Q: A glutamate on a loop of the target, a thioredoxin-dependent peroxiredoxin, hydrogen-bonds with much of this nanobody's CDR2. What are the sequences, numbered sequentially along each chain?

Target: MSEKEIQEQQSAPDFTLPAVGNEEIVKDGKVHLEDLKGHNVVLYFYPKDDTPGCTAEACSFRDADHEMQKRGIVVLGVSADNIASHQKFAAKYGLSFPLLADTDTTVSQLYGVWKERNMYGKKFMGVNRETFLIDKEGVVRKIWPKVKAEGHAQEVLDTVESLHL

Starting nanobody: QVQLVESGGGLAKPGGSLRLSCVATGTKRSIKAMGWYRQAPGKDRELVAEIGFLGSTKYADSVKGRFTISRDDAKNAVYLQMSDLKSEDTAVYYCNIKLRRTGALNSNYDSYWGQGTRVTVSS

Predicted complex (target, then binder):
């Protein structure tokens, strides 16, 4: 399992997930990653809707959404929460980018972000906070395997600029 | 405040070309779409062309194949290349931006309009 983690310069694994958000991106209630070729994609995974760290991260992307649009960047958030949870989360915090529901964690496992976590001595499997920058050809150009929620959207913008994408 | 500044209108002969430009300023809200509407004397305002964030386009049947909409994301600008102009294209052309409402899902937006730029096509 650890030997098969996604690497930079590798094609991003394709998927289709239920989603809410911008109807130009979300088609028939779903996002199909292959359909987004031709655009830079920020695919970020987070543990759970409406928790302090995940809220800070989502708000960071919300506040940067206009700048992301100006650069032609599509932002997608993925967690194991269902669509109803995503709708509430988006409404509560004014989120405008799509949220994708990976309720069976298949896509999180495909991306290697379904990992053992330790909270107060208890071990369990969960979605790790990781971000993938995917270029217009569908190639992973940058991976953040350990994301600090505050300021992350600006970090992504700076990276897109530095890679001339 | 959202502001839309149009340019590029004017006088053209039948068969000629014009390029309209519109730049949007004064917003940090997510853009649903940008586009062009027109209003000829004595007629209702009608959609001419619209382009979404990912480049999906709509055109009025009367302009398909003659007009092309495009955008420049870095400038928040939208352009209408008008070719093979006809007298029936004479109108005031209005830039339009649709901005998503905060916390809104898919369909909710506010529309904003430019002051209009006149296009006259005559012999």
């Amino acid at each position: 399992m650890s030997e098969k983690e996604i690497q930079e310069q590798q094609s991003a694994p394709d998927f289709t997930l239920p989603a809410v958000g911008n109807e130009e991106i979300v088609k028939d209630g779903k996002v199909h990653l292959e359909d987004l070729k031709g655009h830079n994609v920020v695919l970020y995974f987070y543990p759970k809707d409406d928790t302090p760290g995940c809220t800070a991260e989502a708000c960071s992307f919300r506040d940067a959404d206009h700048e992301m649009q100006k650069r032609g960047i599509v932002v997608l958030g993925v967690s194991a929460d269902n669509i109803a949870s995503h709708q509430k989360f988006a409404a509560k915090y004014g989120l405008s980018f799509p949220l994708l529901a990976d309720t069976d964690t298949t896509v999180s496992q495909l991306y290697g972000v379904w990992k053992e976590r330790n909270m107060y001595g208890k071990k369990f499997m969960g979605v790790n906070r990781e971000t993938f920058l995917i270029d217009k050809e569908g190639v992973v150009r940058k991976i953040w395997p350990k994301v600090k929620a505050e300021g992350h959207a600006q970090e992504v913008l700076d990276t897109v600029e530095s890679l001339h994408l | 405040q959202v502001q839309l500044v149009e340019s590029g209108g004017g006088l053209a002969k039948p068969g000629g070309s014009l390029r309209l430009s519109c730049v949007a300023t004064g917003t940090k809200r997510s853009i649903k779409a940008m586009g062009w509407y027109r209003q000829a004397p004595g007629k209702d305002r009608e959609l001419v062309a619209e382009i979404g964030f990912l480049g999906s386009t709509k055109y009025a049947d009367s302009v398909k194949g003659r007009f092309t909409i495009s955008r420049d994301d870095a400038k928040n600008a939208v352009y209408l290349q008008m070719s093979d102009l006809k007298s029936e294209d004479t109108a005031v052309y209005y830039c339009n931006i649709k901005l998503r409402r905060t916390g809104a899902l898919n369909s909710n937006y506010d529309s904003y309009w430019g002051q209009g730029t006149r296009v006259t096509v005559s012999s």

A: That is target Glu24. Binder CDR1 follows the target helix bearing Asp65, His66 and Gln69, while CDR3 reaches target Asn22, Glu23 and Ala90. All structures and outcomes here are computed, with no binding measured. The reference is the best design so far.

Q: Would you expect G55K+G103K to destabilise the complex?

A: Yes, severely: the prediction finds no reliable pose. Binder Gly55 in CDR2 had a backbone hydrogen bond to target Glu24, and Gly103 in CDR3 grazed target Ala90, Ala91 and Gly94. Either site may lack room for lysine.

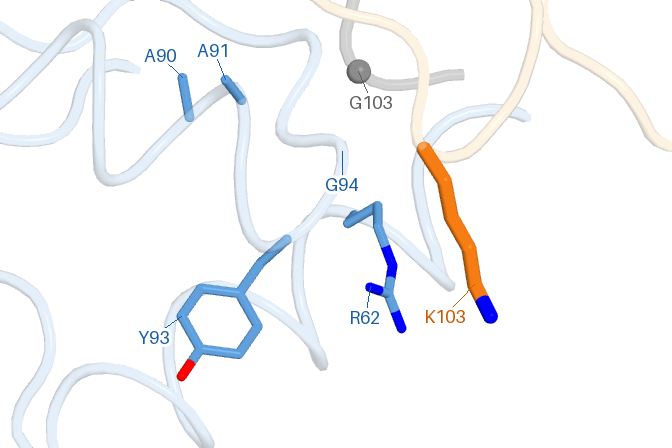
G103K near target Ala90, Ala91 and Gly94, with the old side chain gray, the new orange and target residues blue. Dashes in these pictures mark polar contacts in a single prediction; the text counts only contacts that most of the models share.

Q: Is F53R+S107N a stronger binder?

A: Yes, it is predicted stronger and becomes the reference. In CDR2, phenylalanine lay against target Gln69 and Val74; arginine keeps Gln69 and forms a salt bridge with Asp65. In CDR3, Asn107 hydrogen-bonds to target Glu23, where serine had no steady contact. Both suit an acidic surface, and either could explain the gain.

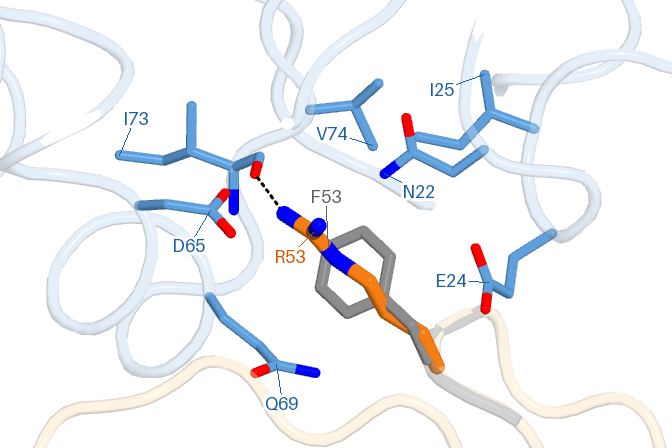
F53R among target Glu24, Asp65, Gln69 and Val74.

Q: I'm deciding whether to order K28I+T102Q. Better or worse than the reference?

A: Worse; predicted binding drops. Binder Ile28 in CDR1 keeps lysine's contacts with target His66, and Gln102 in CDR3 adds contact with target Arg62. Binder Lys32 loses its salt bridge to target Glu24, which may contribute.

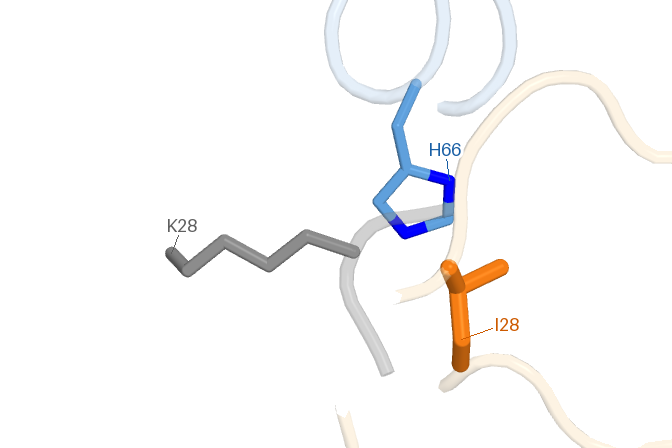
K28I beside target His66.

Q: Does K28L gain or lose affinity?

A: It loses a great deal of predicted affinity. Leucine meets target His66 as lysine did, so local contacts don't explain it. Binder Lys32 and Arg100 lose salt bridges to target Glu24, suggesting a wider shift.

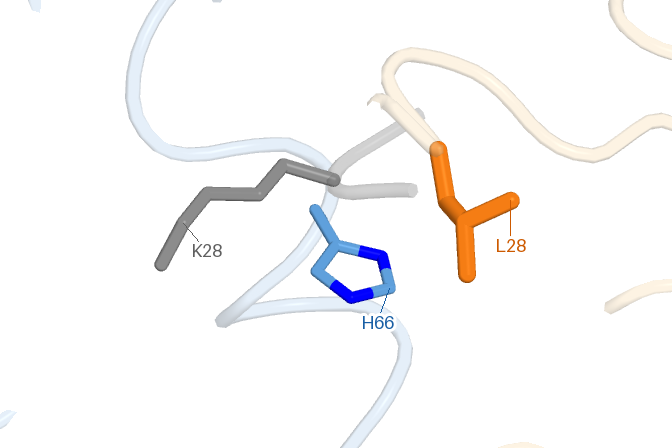
K28L beside target His66.

Q: How does L54S stack up against the reference?

A: Far behind in the prediction, with no dependable placement. Binder Leu54 in CDR2 rested against target Ile25 and His39; serine is probably too small and polar to cover that patch.

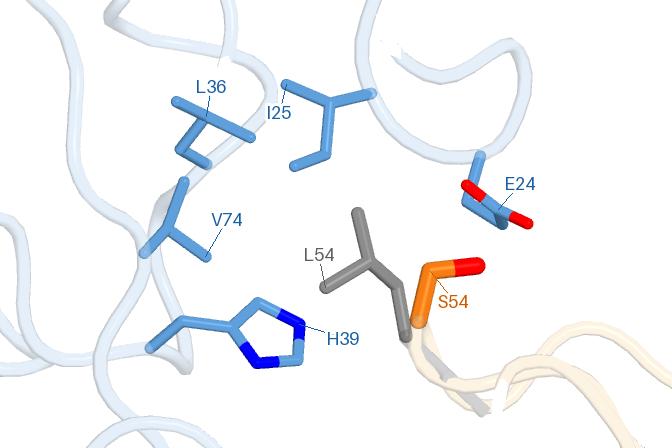
L54S laid onto the earlier pose, near target Ile25, His39 and Val74.

Q: Would you expect S30I+I31D to destabilise the complex?

A: Yes, greatly; the modelled docking becomes uncertain. In CDR1, Ser30 hydrogen-bonded to target Asp65, and Ile31's backbone to Gln69. Isoleucine lacks serine's hydroxyl, and aspartate brings negative charge toward an acidic site; either could hurt.

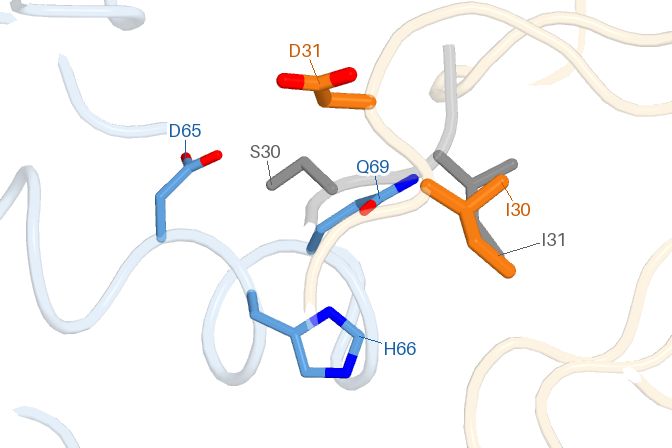
S30I+I31D near target Asp65, His66 and Gln69.

Q: Is K28L+I31L+T102R a stronger binder?

A: Yes, it is computed to be stronger and is the new reference. Binder Leu28 retains target His66, and Leu31 trades a backbone bond to target Gln69 for side-chain packing. Binder Arg102 lies against target Gly94, though near the like-charged Arg62. K28L fared badly alone, so its effect may depend on its companions.

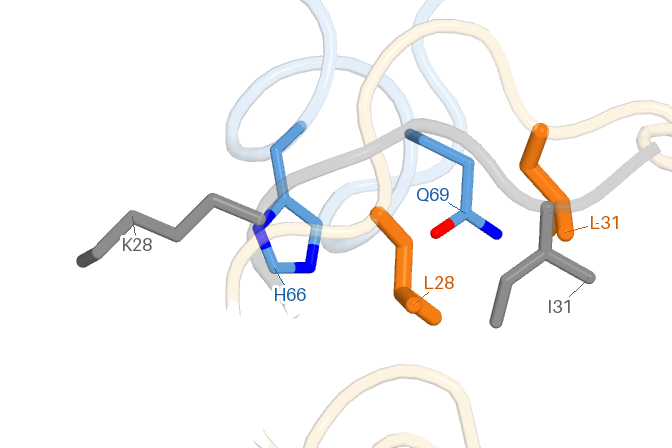
K28L+I31L beside target His66 and Gln69.

Q: Should I expect better or worse binding if I order S30R+S56D+L105M?

A: Worse, by the prediction. Binder Arg30 adds contact with target Ser96, and Met105 in CDR3 keeps leucine's contacts with target Val20 and Ala90. In CDR2, however, Asp56 loses serine's hydrogen bonds to target Glu24. Repulsion between the acids is a plausible cause.

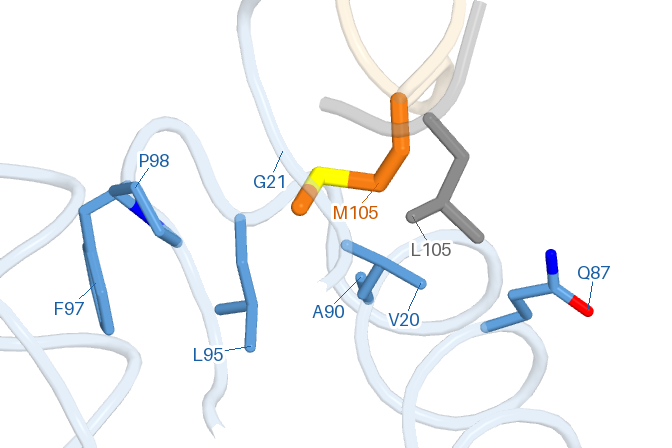
L105M near target Val20, Gly21 and Ala90.

Q: Does L28K+R53W+S111N gain or lose affinity?

A: It loses predicted affinity. Binder Lys28 only brushes target His66, which leucine held. Binder Trp53 exchanges the salt bridge to target Asp65 for packing against Gly72 and Val74. CDR3 position 111 has no steady contact either way. The cost can't be assigned to one mutation.

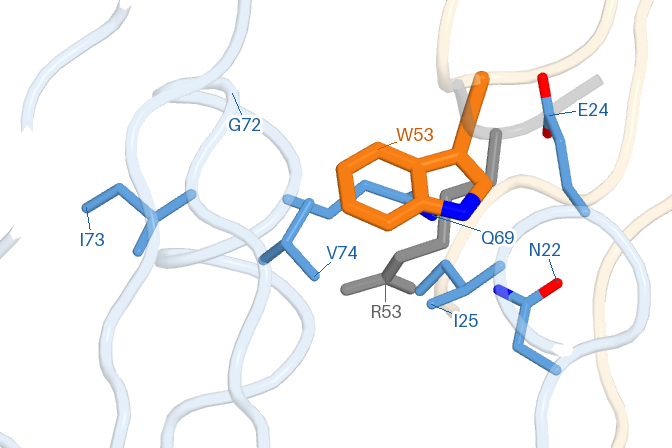
R53W near target Gln69, Gly72 and Val74.

Q: How does G52K+R100Y stack up?

A: Ahead in the prediction, so it becomes the reference. In CDR2, Lys52 lies along target Glu24, which glycine hardly reached, placing positive charge by an acid. In CDR3, Tyr100 keeps arginine's contact with target Asn22 but loses the Glu23 salt bridge, which therefore seems dispensable here.

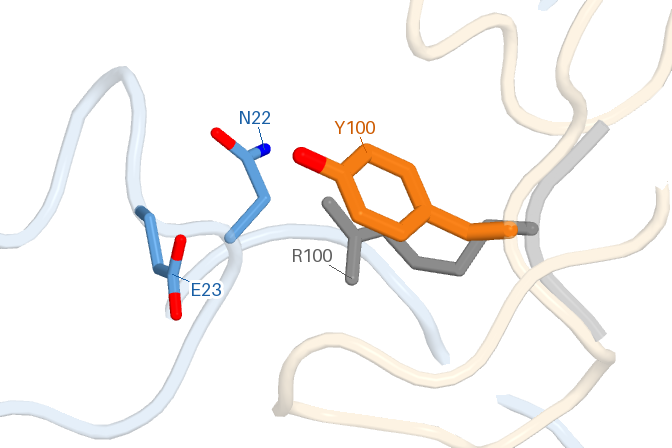
R100Y beside target Asn22 and Glu23.

Q: Would you expect R53W alone to destabilise the complex?

A: No, stability likely stays about the same, and the reference keeps arginine. Tryptophan loses the bridge to target Asp65 but spreads across Ile25, Gln69, Gly72, Ile73 and Val74. Broader packing apparently offsets the lost charge pairing.

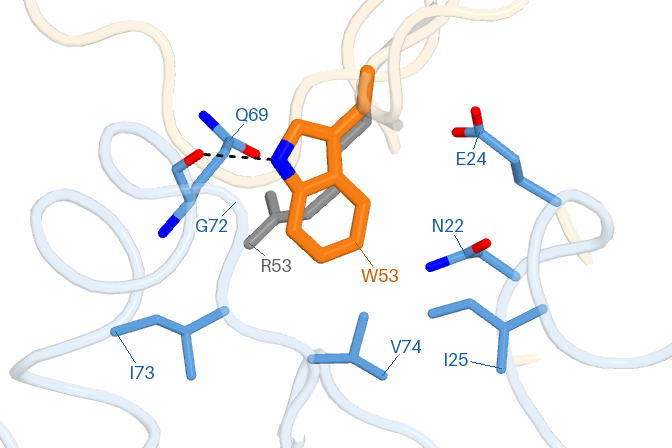
R53W among target Ile25, Gln69, Gly72, Ile73 and Val74.

Q: Is K32E a stronger binder?

A: No, it is predicted weaker. Binder Lys32 in CDR1 only skimmed target Glu24, and glutamate gains a hydrogen bond to Asn22. Reversing the charge near target Glu23 and Glu24 probably costs more than that bond returns.

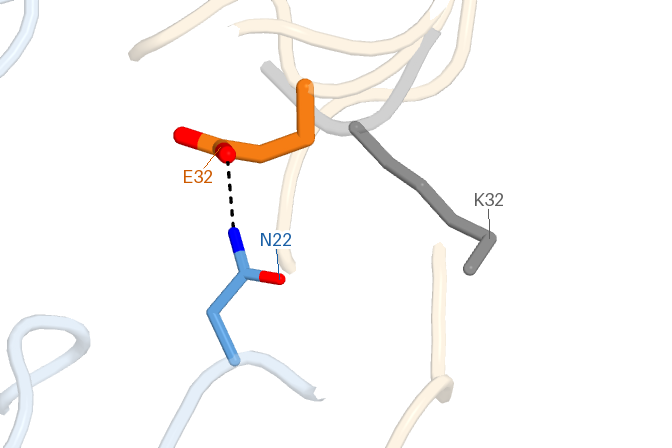
K32E beside target Asn22.

Q: If I order Y100K+R102E, is binding better or worse?

A: Far worse, as modelled. Binder Lys100 loses the ring's packing against target Asn22. Binder Glu102 removes the like-charge pairing with target Arg62 but scarcely reaches Gly94. Lost packing may outweigh charges that look favorable.

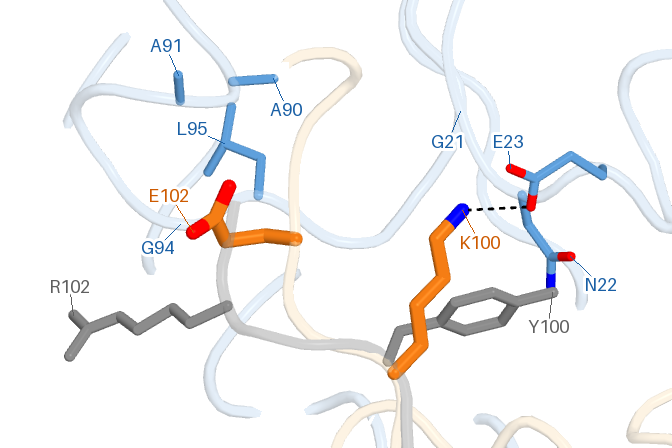
Y100K+R102E near target Asn22, Glu23 and Gly94.

Q: Does L31Y+L105R gain or lose affinity?

A: Predicted affinity falls sharply, and no credible pose emerges. Binder Leu31 sat against target Gln69, and Leu105 among target Val20, Gly21, Ala90 and Ser96. Tyrosine may be too bulky, or arginine may bury charge in a largely nonpolar patch.

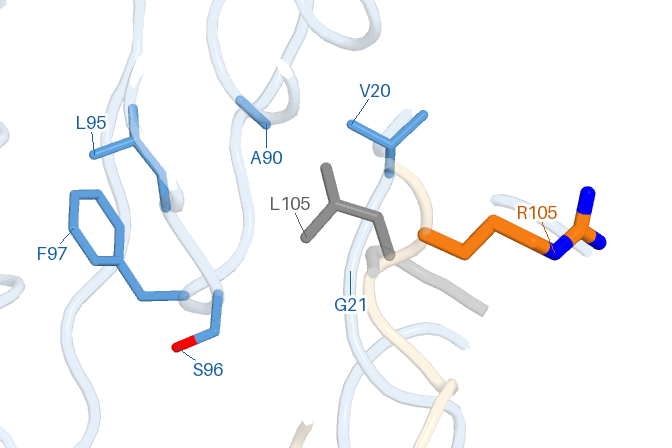
L105R laid onto the earlier pose, near target Val20, Gly21, Ala90 and Ser96.

Q: How does L31K+G55P compare with the reference?

A: Far behind, without a trustworthy predicted complex. Lysine puts charge where binder Leu31 met target Gln69, while proline restricts the backbone where binder Gly55 passed target Glu24. Either could disrupt the fit.

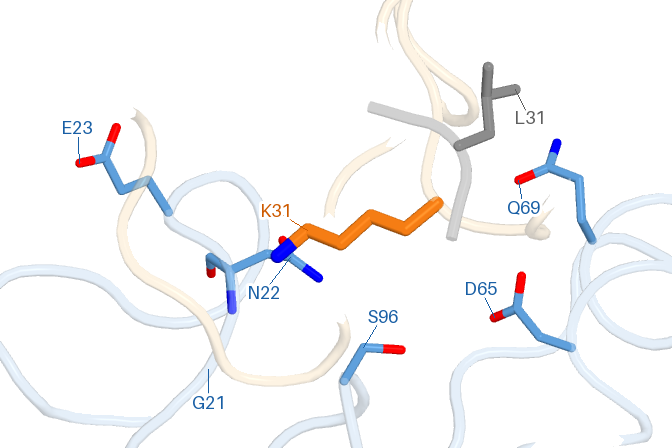
L31K laid onto the earlier pose, near target Glu23, Asp65 and Gln69.

Q: Would you expect L54Y+L105G to destabilise the complex?

A: Yes, it is likely destabilised. Binder Tyr54 keeps target Glu24 and exchanges His39 for Asn22, Ile25 and Val74. Binder Gly105 loses all of leucine's steady contacts, making that emptied patch the likelier cause, though it isn't isolated.

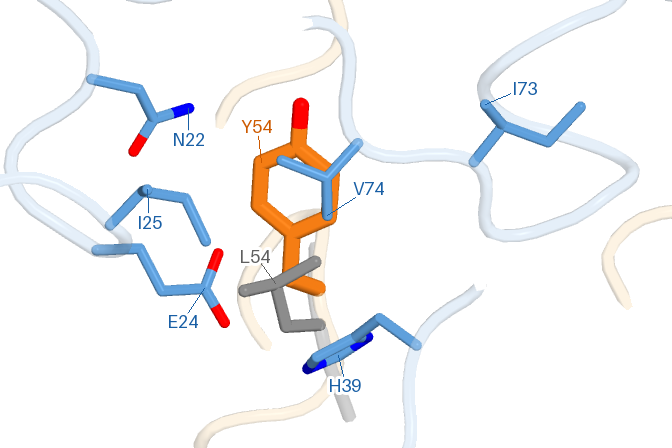
L54Y near target Asn22, Glu24, Ile25, His39 and Val74.

Q: Is L54G a stronger binder?

A: No, it is predicted far weaker, with no settled binding mode. Glycine removes the side chain that met target Glu24 and His39. As with serine, this suggests binder position 54 needs bulk.

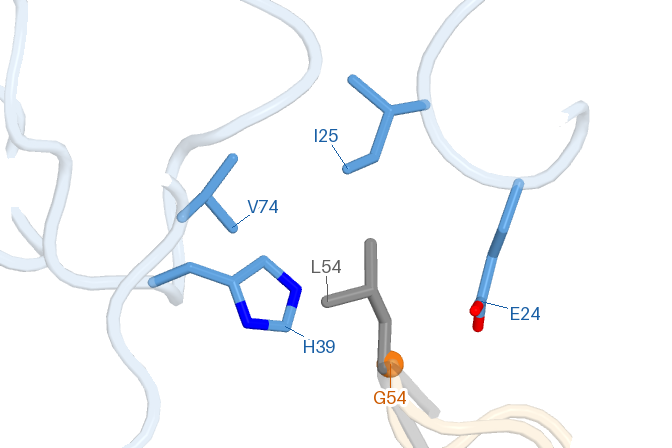
L54G laid onto the earlier pose, near target Glu24, Ile25, His39 and Val74.

Q: Would ordering Y100F get me better or worse binding?

A: Better; predicted binding improves, and it becomes the reference. Phenylalanine rests against target Asn22 as tyrosine did, so the hydroxyl seems unnecessary. Binder Leu54 gains target Ile25 and Val74, and Ser56 regains a hydrogen bond to Glu24, hinting at better seating overall.

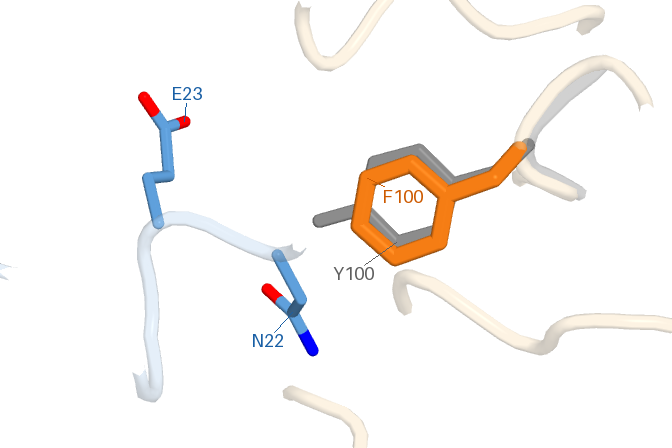
Y100F beside target Asn22 and Glu23.

Q: Which design is best overall?

A: That last variant, with a confidently modelled interface and far better predicted binding than the start. It carries K28L+I31L+G52K+F53R+R100F+T102R+S107N.

Final nanobody: QVQLVESGGGLAKPGGSLRLSCVATGTLRSLKAMGWYRQAPGKDRELVAEIKRLGSTKYADSVKGRFTISRDDAKNAVYLQMSDLKSEDTAVYYCNIKLFRRGALNNNYDSYWGQGTRVTVSS

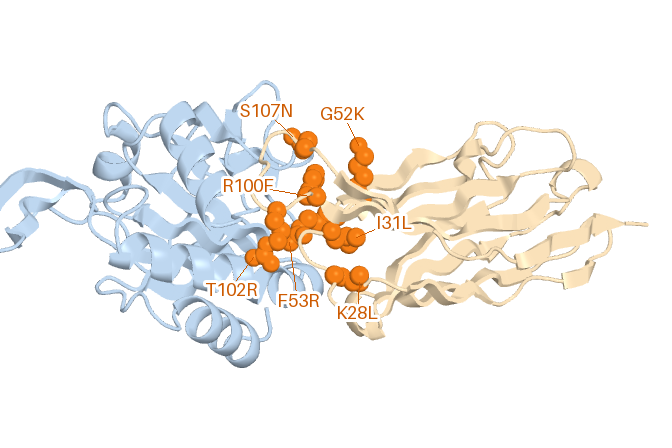
The final complex, with the target pale blue, the binder pale orange and changed side chains as orange spheres.

Q: What does this target want from a binder?

A: The predictions favor nonpolar anchors with positive or neutral polar residues facing the target's acids. The clearest anchor is binder Leu54, against target Ile25, His39 and Val74. Phenylalanine at binder 100 suits target Asn22, and arginine or tryptophan serves at binder 53. Lysine at binder 32 beats glutamate beside target Glu23 and Glu24.

With less certainty, because the mutations came in groups, they favor binder Leu105 by target Val20 and Ala90, Leu31 against Gln69, Lys52 and Ser56 at Glu24, and Asn107 at Glu23. They disfavor shrinking binder 54 or 105, adding acids near the target's glutamates, and replacing binder Gly55 or Gly103, although those glycines were never changed alone.